# Tuning a minibinder against a DUF4276 family protein

The target is a DUF4276 family protein from Gammaproteobacteria, or possibly one domain of it: MKWLVFLVEEQSMKAALDEVVPRLLEQENVIDEFYHQVLPHKGKTHLRDSIKNTLQNWGIPDSHFIILHDKDSADCLLLKQKIATLCVEAGHPKTLIRIPCHELESWFLGDLAAIDKAFGTHLQKLQNKRKFCDPDKLANAKEELKKYVHHYQQISGARAIAKQMSLTDNRSHSFKVFISGILKLLKETQL

The starting binder has 93 residues: MKLSEKEKEKEAHKEIRKVQKVVHKVERLAEDGEDKKVVAEMLKKALGGVEIDQMPAEKLLKKYLKKAKSPQDFIIWVMKSLVLNIYKKAEKQ

Backbone model:
């Protein structure tokens, strides 16, 4: 049995991944081969400051780390290289690093049908509109989602939508890249 | 009784699954910003309702309740200790 250990910026990312990861493991018929745990943080600085210590002191054997860090105004390649250096220094050079574009809610806006199922809305027909055909380009995805779901709460809303999200049909490129990265990791760790 | 390596892994797997289920339940209940003392009681109660091979749970909870800076740190440190103990027992036969 192997461990998938996700380090994420905030509690809402944990809420989403705790729904997505088991569903992905079931889809791939490997639910009985992997455990998962998601470690939330209190923002980007707390996450970055925690990486080295967390990886060095994790202690559970056969653990594979995934770091999910939001893009800020920084160069994505430089940010990824900085994080990778911390992982190498921690003794885990094969850590998977994923940097979504802006906000977790970009993933949700990539699947408006999932939002409809979670909240009883009627947004699905808007998916091909300019701002929703490429939701990763939205600077304010959370505020955009709140315009259509007034009672959206970040943690419970993330869980509700993630429970309904398609794993294969999403307009967010960063979500598709994240899923593909996990799938590659699963294949490489199944010896 | 002697167990094969596969049987030892299967028993350890069952115990780790029980730990994960308890941890997940407590994490969900603690999401609303519960204080670490409340989280400690939730975890103690949930562990008392699950057949997990012996760990001095009260000593473990007391130690990490004092050291943890957040409820999440507390939950994860307890989980890691339980999992590592399960692995260690599986090796000792």
């Amino acid at each position: 049995m192997k461990w998938l250990v996700f380090l994420v910026e905030e509690q809402s990312m944990k809420a989403a991944l705790d729904e997505v990861v088991p569903r992905l493991l079931e889809q791939e018929n490997v639910i009985d081969e992997f455990y998962h745990q998601v470690l939330p943080h209190k923002g980007k600085t707390h996450l970055r400051d925690s990486i080295k210590n967390t990886l060095q002191n994790w202690g559970i054997p056969d653990s594979h780390f995934i770091i999910l860090h939001d893009k800020d105004s920084a160069d994505c390649l430089l940010l990824k290289q900085k994080i990778a250096t911390l992982c190498v220094e921690a003794g885990h050079p094969k850590t998977l690093i994923r940097i979504p574009c802006h906000e977790l809610e970009s993933w949700f806006l990539g699947d408006l049908a999932a939002i409809d199922k979670a909240f009883g809305t009627h947004l699905q027909k808007l998916q091909n509109k300019r701002k929703f055909c490429d939701p990763d380009k939205l600077a304010n995805a959370k505020e955009e989602l709140k315009k259509y779901v007034h009672h959206y709460q970040q943690i419970s809303g993330a869980r509700a939508i993630a429970k309904q999200m398609s794993l294969t049909d999403n307009r967010s490129h960063s979500f598709k890249v994240f899923i593909s990265g996990i799938l590659k990791l699963l294949k490489e760790t199944q010896l | 009784m002697k167990l094969s390596e596969k049987e030892k892994e299967k028993e350890a797997h069952k115990e780790i699954r029980k730990v994960q289920k308890v941890v997940h339940k407590v994490e969900r209940l603690a999401e609303d910003g519960e204080d670490k003392k409340v989280v400690a009681e939730m975890l103690k109660k949930a562990l008392g309702g699950v057949e997990i091979d012996q760990m001095p749970a009260e000593k473990l909870l007391k130690k990490y309740l004092k050291k943890a800076k957040s409820p999440q740190d507390f939950i994860i440190w307890v989980m890691k200790s339980l999992v590592l103990n399960i692995y260690k027992k599986a090796e000792k036969q």

The site centers on target strands carrying Trp3 and Tyr35 through Pro40. They are flanked by a patch around Trp58 and Ile60, and by helices bearing the charged Lys14, Asp18 and Arg159. The binder meets this surface with helices 1 and 4.

All structures and binding outcomes here are computed predictions, not assay results. Each design is built on and compared with the best so far, called the template.

## The edges of the site

The first design combines Arg28Ile and Tyr87Ser. Binder Arg28 lies against the like-charged target Arg159, while Tyr87 hydrogen-bonds to target Trp3 and rests on Ile60 and Pro61. Carrying both substitutions, the binder is predicted to attach far less firmly. No reliable pose emerges, so the cause is uncertain, but serine may be too small to cover that nonpolar patch.

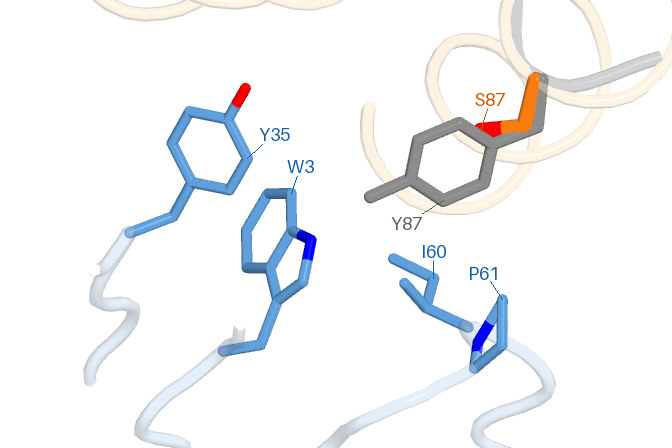
Tyr87Ser, overlaid on the earlier pose near target Trp3, Ile60 and Pro61, with the old side chain gray, the new orange and target residues blue. Dashes in these pictures mark polar contacts in a single prediction; a bond that most other predictions lack is treated as absent in the text.

Next come Arg17Met and Glu27Ile. Binder Arg17 touches target Tyr35 and bonds to the Ile31 backbone; Glu27 forms a salt bridge with target Lys14. For predicted binding, the pair is detrimental. The binder shifts, with Ile27 against target Lys14 and Pro40. Losing the salt bridge and the Ile31 bond together may be the cost.

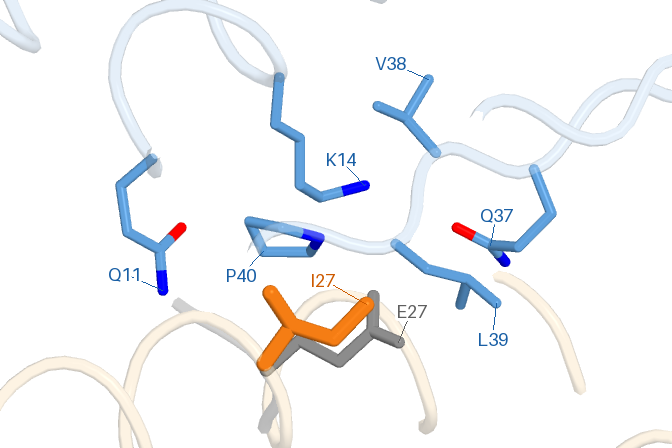
Glu27Ile near target Gln11, Lys14 and Pro40, with the old binder overlaid on the new pose.

## Helix 4 and the Trp58 patch

Glu15Gln changes a binder residue with no steady contact, and Lys80Arg one that touches target Trp58 and bonds to the Asn57 backbone. If the binder takes on both, its engagement will likely be enhanced, and this design becomes the template. Arg80 adds a bond to the target's Trp58 backbone and reaches Ile60, plausibly because its broad guanidinium group offers more donors and surface, though its effect is not isolated.

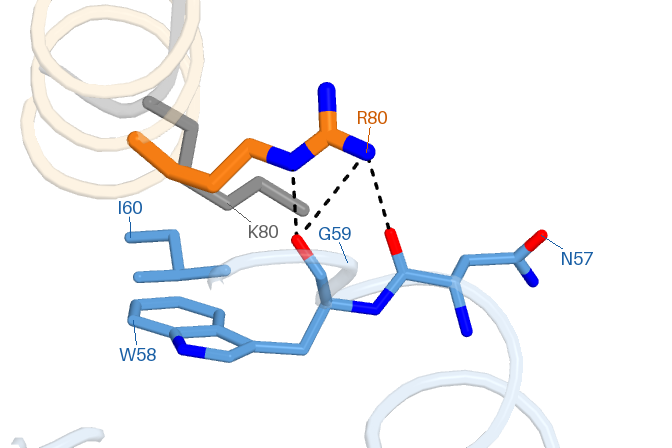
Lys80Arg beside target Asn57, Trp58 and Ile60.

Arg80Tyr replaces that arginine, while Leu84Lys replaces a leucine resting on target Ile60. With these substitutions, modelled binding weakens. Tyr80 still bonds to the target backbone, but Lys84 trades Ile60 for Gly59, and binder His13 and Arg17 stop packing against target Tyr35. A charge probably suits this nonpolar spot poorly.

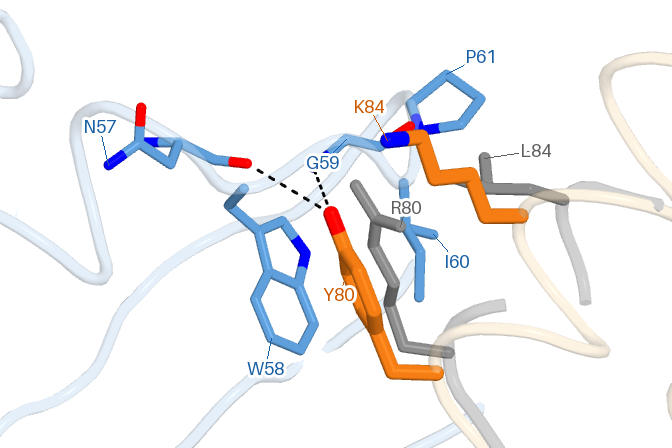
Arg80Tyr and Leu84Lys along target Asn57 through Pro61.

Another design pairs His24Asn, where the binder touches target Asp18, with Arg80Ile, where it bonds to the target backbone. Carrying these, the binder is expected to hold less firmly. Asn24 has no steady partner, and Ile80 stays on target Trp58 and Ile60 without hydrogen bonds. Either loss could matter.

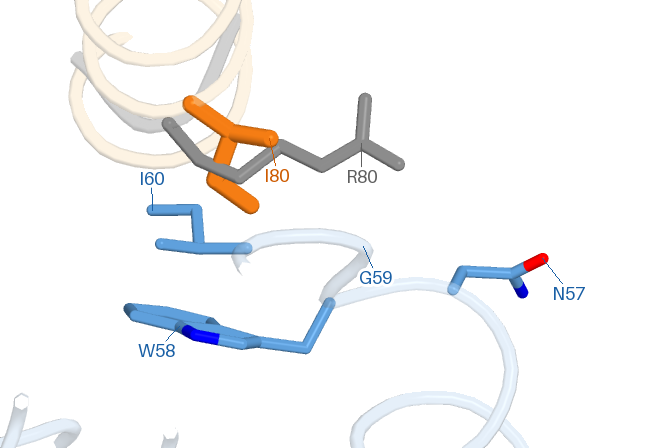
Arg80Ile beside target Asn57, Trp58 and Ile60.

## The charged flank and central strands

Glu27Gln alters the binder's salt bridge to target Lys14, and Ser70Gln a loop residue grazing target Lys42. For binding, the pair is predicted to be neutral, so the template stays. Gln27 still touches target Lys14 and bonds to Gln37, while Gln70 bonds to the target's Pro40 backbone. The salt bridge may be dispensable, or the new bond may offset its loss.

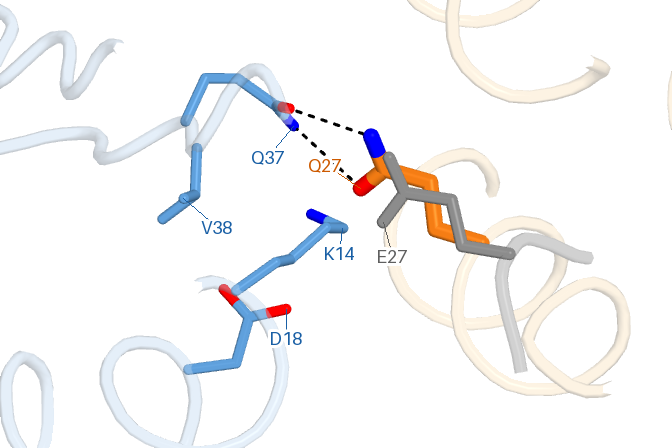
Glu27Gln among target Lys14, Asp18 and Gln37.

Arg28Lys, opposite target Arg159, comes with Met79Leu, where methionine spans target Trp3, Gln37 and Trp58. If the binder adopts both, its engagement will likely be preserved. Lys28 keeps the like-charge pairing, and Leu79 reaches only target Gln37, suggesting that some packing here can be spared.

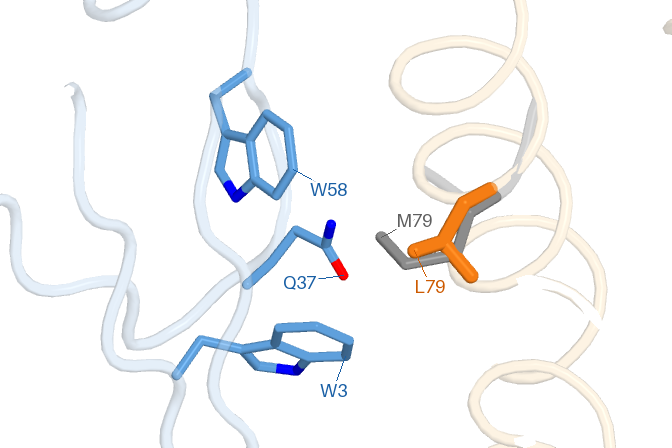
Met79Leu facing target Trp3, Gln37 and Trp58.

Arg17Lys and Arg28Tyr replace the arginines that meet target Ile31 and Tyr35, and Arg159, respectively. With both, computed binding holds steady. Lys17 loses the backbone bond, while Tyr28 lies against Arg159 without charge repulsion. The effects may be small or may cancel.

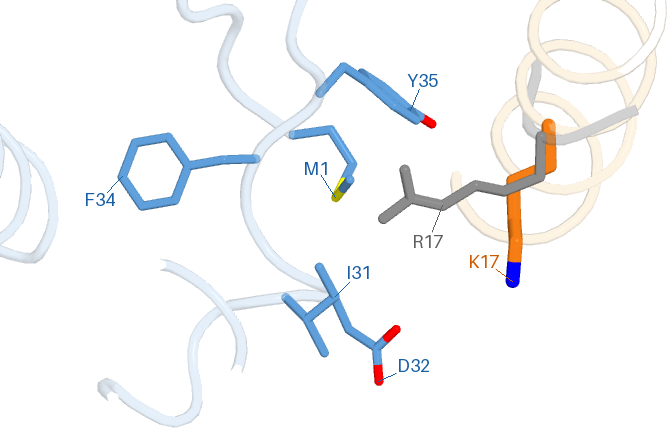
Arg17Lys near target Ile31, Asp32 and Tyr35.

## Around target Trp58 and Asp18

Trp77Met removes a binder ring lying on target Thr54, Asn57 and Trp58, and Arg80Ile again removes the backbone-bonding arginine. Carrying both, the binder is predicted to attach about as firmly. Met77 makes no steady contact and Ile80 only packs, so the contacts do not explain this result. It suggests that Arg80 is not essential and that His24Asn contributes to the earlier decline.

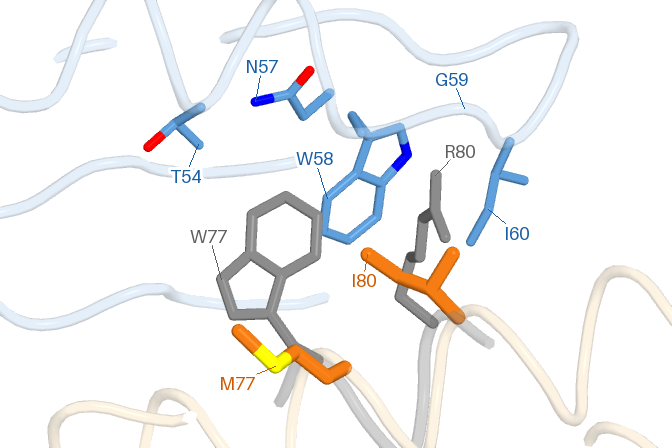
Arg80Ile and Trp77Met beside target Thr54, Asn57, Trp58 and Ile60.

His24Arg changes the histidine on target Asp18, and Ser81Gly a serine with no steady target contact. For modelled binding, the pair is beneficial, and it joins the template. Neither new residue touches the target consistently, leaving the gain unexplained by contacts. Longer-range attraction between binder Arg24 and target Asp18 is one possibility.

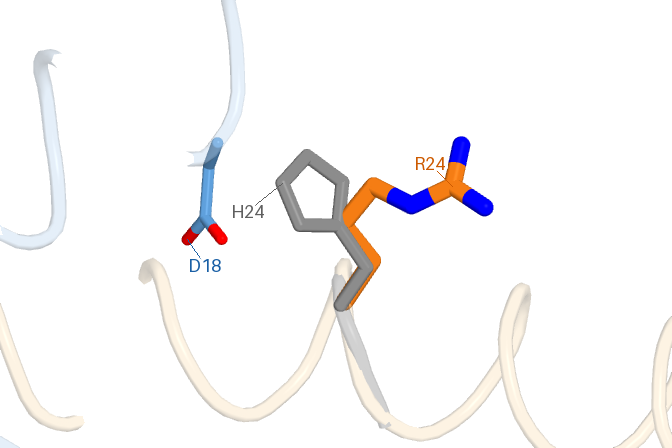
His24Arg near target Asp18.

## Around target Trp3, Tyr35 and Ile60

Gln20Met replaces a glutamine that touches target Tyr35 and bonds to the His36 backbone; Leu84Pro replaces the leucine on target Ile60. If the binder takes on both, its engagement will likely be severely impaired. The pose moves: Met20 meets target Trp3, while binder Gln72 and Ile76 lose their strand contacts. Proline, which lacks the backbone NH a helix needs, probably distorts helix 4.

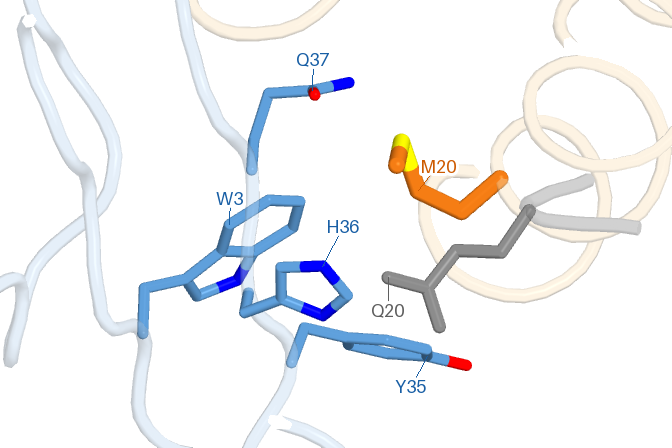
Gln20Met among target Trp3, Tyr35 and His36.

Glu9Met changes a residue brushing target Met1, and Tyr87Met one that bonds to target Trp3 and touches Pro61. With these, predicted binding is about level. Met9 has no steady contact, and Met87 loses the bond but stays on Pro61. Set against the serine design, this hints that bulk matters more here than hydrogen bonding.

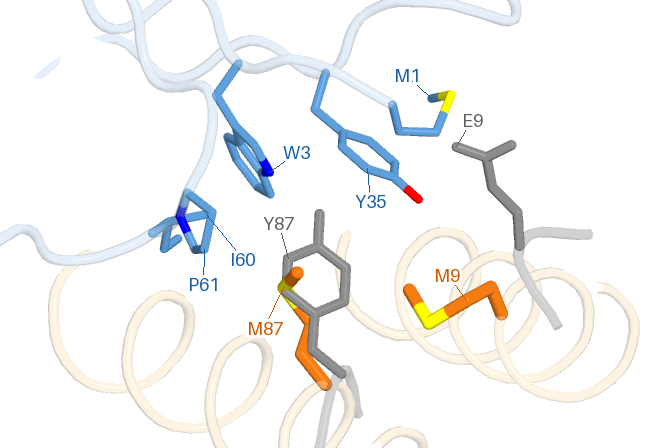
Tyr87Met and Glu9Met with target Met1, Trp3 and Pro61.

His13Leu and Gln20Ile both alter neighbors of target Tyr35; the histidine hydrogen-bonds to it and also touches target Met1. Carrying the pair, the binder is expected to hold with similar firmness. Leu13 keeps both partners, and Ile20 covers target Trp3 and Tyr35. Nonpolar packing may make up for the lost side-chain bonds.

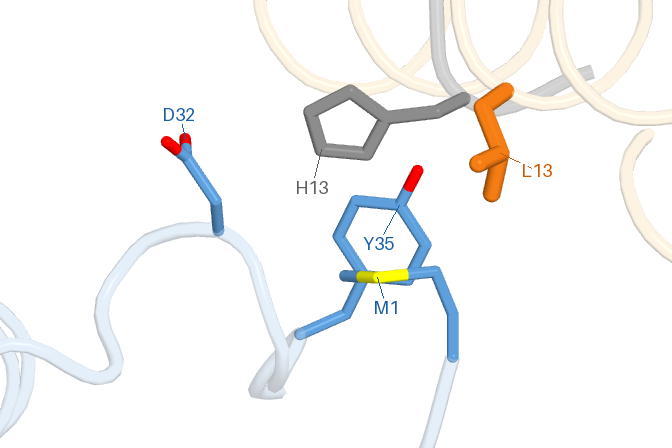
His13Leu beside target Met1 and Tyr35.

Gln72Phe and Leu84Tyr put rings where the binder touches target Pro40 and Ile60, respectively. For computed binding, the combination is neutral. Phe72 also reaches target Gln11 and Lys14, whereas Tyr84 merely skims Gly59, so a gain may balance a loss.

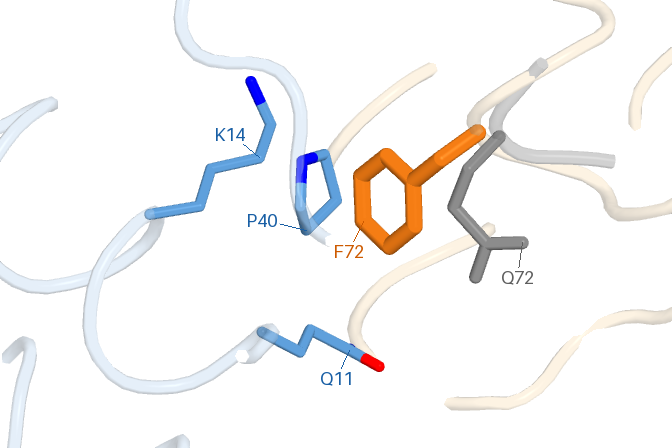
Gln72Phe near target Gln11, Lys14 and Pro40.

His13Asp, on target Met1 and Tyr35, is paired with Arg28Tyr, opposite target Arg159. If the binder adopts them, its engagement will likely stay much the same. Asp13 retains only a hydrogen bond to Tyr35, and Tyr28 rests on Arg159. Relieving the repulsion there again brings no evident gain.

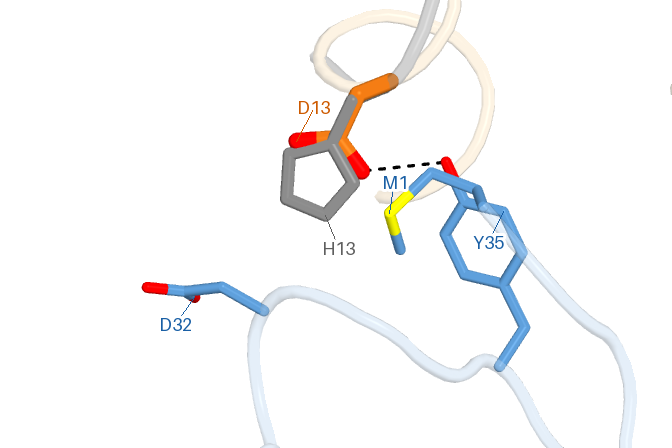
His13Asp near target Met1, Asp32 and Tyr35.

Ile16Val trims a side chain on target Trp3 and Tyr35, and Gln20Gly removes one meeting target Tyr35 and His36. With both, modelled binding holds steady. Val16 touches target Met1 instead, and Gly20 hardly reaches Tyr35. New contacts from binder Arg17 to target Met1 and Asp32 may compensate.

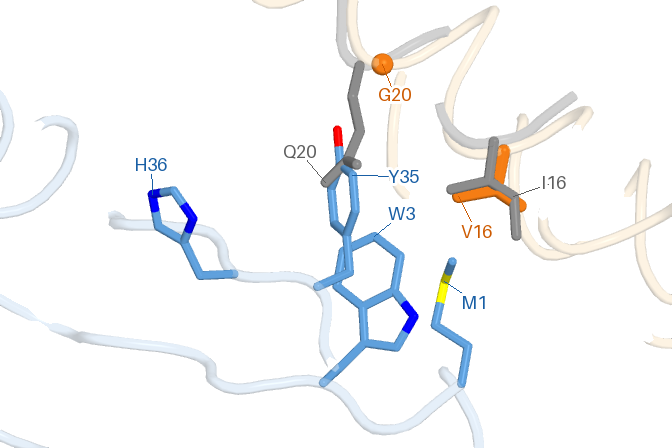
Ile16Val and Gln20Gly facing target Met1, Trp3, Tyr35 and His36.

Arg17Lys revisits the bond to target Ile31, alongside Leu84Ile on target Ile60. Carrying these, the binder is predicted to attach about equally well. Lys17 only grazes target Tyr35, while Ile84 stays on Ile60, apparently filling leucine's role.

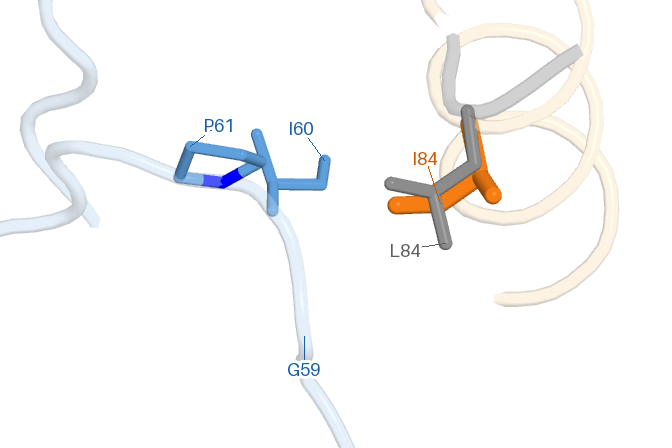
Leu84Ile beside target Gly59, Ile60 and Pro61.

## What this target wants from a binder

The best design by prediction carries Glu15Gln, His24Arg, Lys80Arg and Ser81Gly: MKLSEKEKEKEAHKQIRKVQKVVRKVERLAEDGEDKKVVAEMLKKALGGVEIDQMPAEKLLKKYLKKAKSPQDFIIWVMRGLVLNIYKKAEKQ

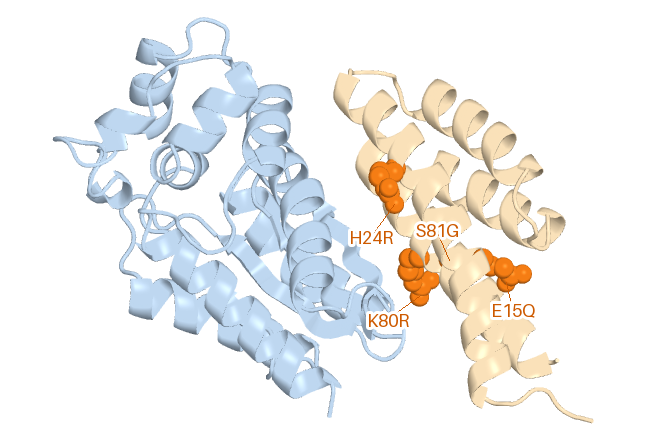
The final complex, with the target pale blue, the binder pale orange and side chains that differ from the start as orange spheres.

The predictions favor a largely nonpolar center, with binder Ile16, Ile76, Met79, Val83, Leu84 and Tyr87 covering the region around target Trp3, Tyr35, Trp58 and Ile60. Binder position 84 suits leucine or isoleucine, and 87 a sizable residue such as tyrosine or methionine.

Around that center, they favor arginine at binder positions 80 and 24, although each arrives with a second substitution, and glutamate or glutamine at 27, facing target Lys14 and Gln37. Binder positions 13, 20 and 28 accept varied side chains.

The changes to avoid, each inferred from paired substitutions, are above all proline at 84 and serine at 87, followed by lysine at 84, asparagine at 24, and making 17 and 27 nonpolar together.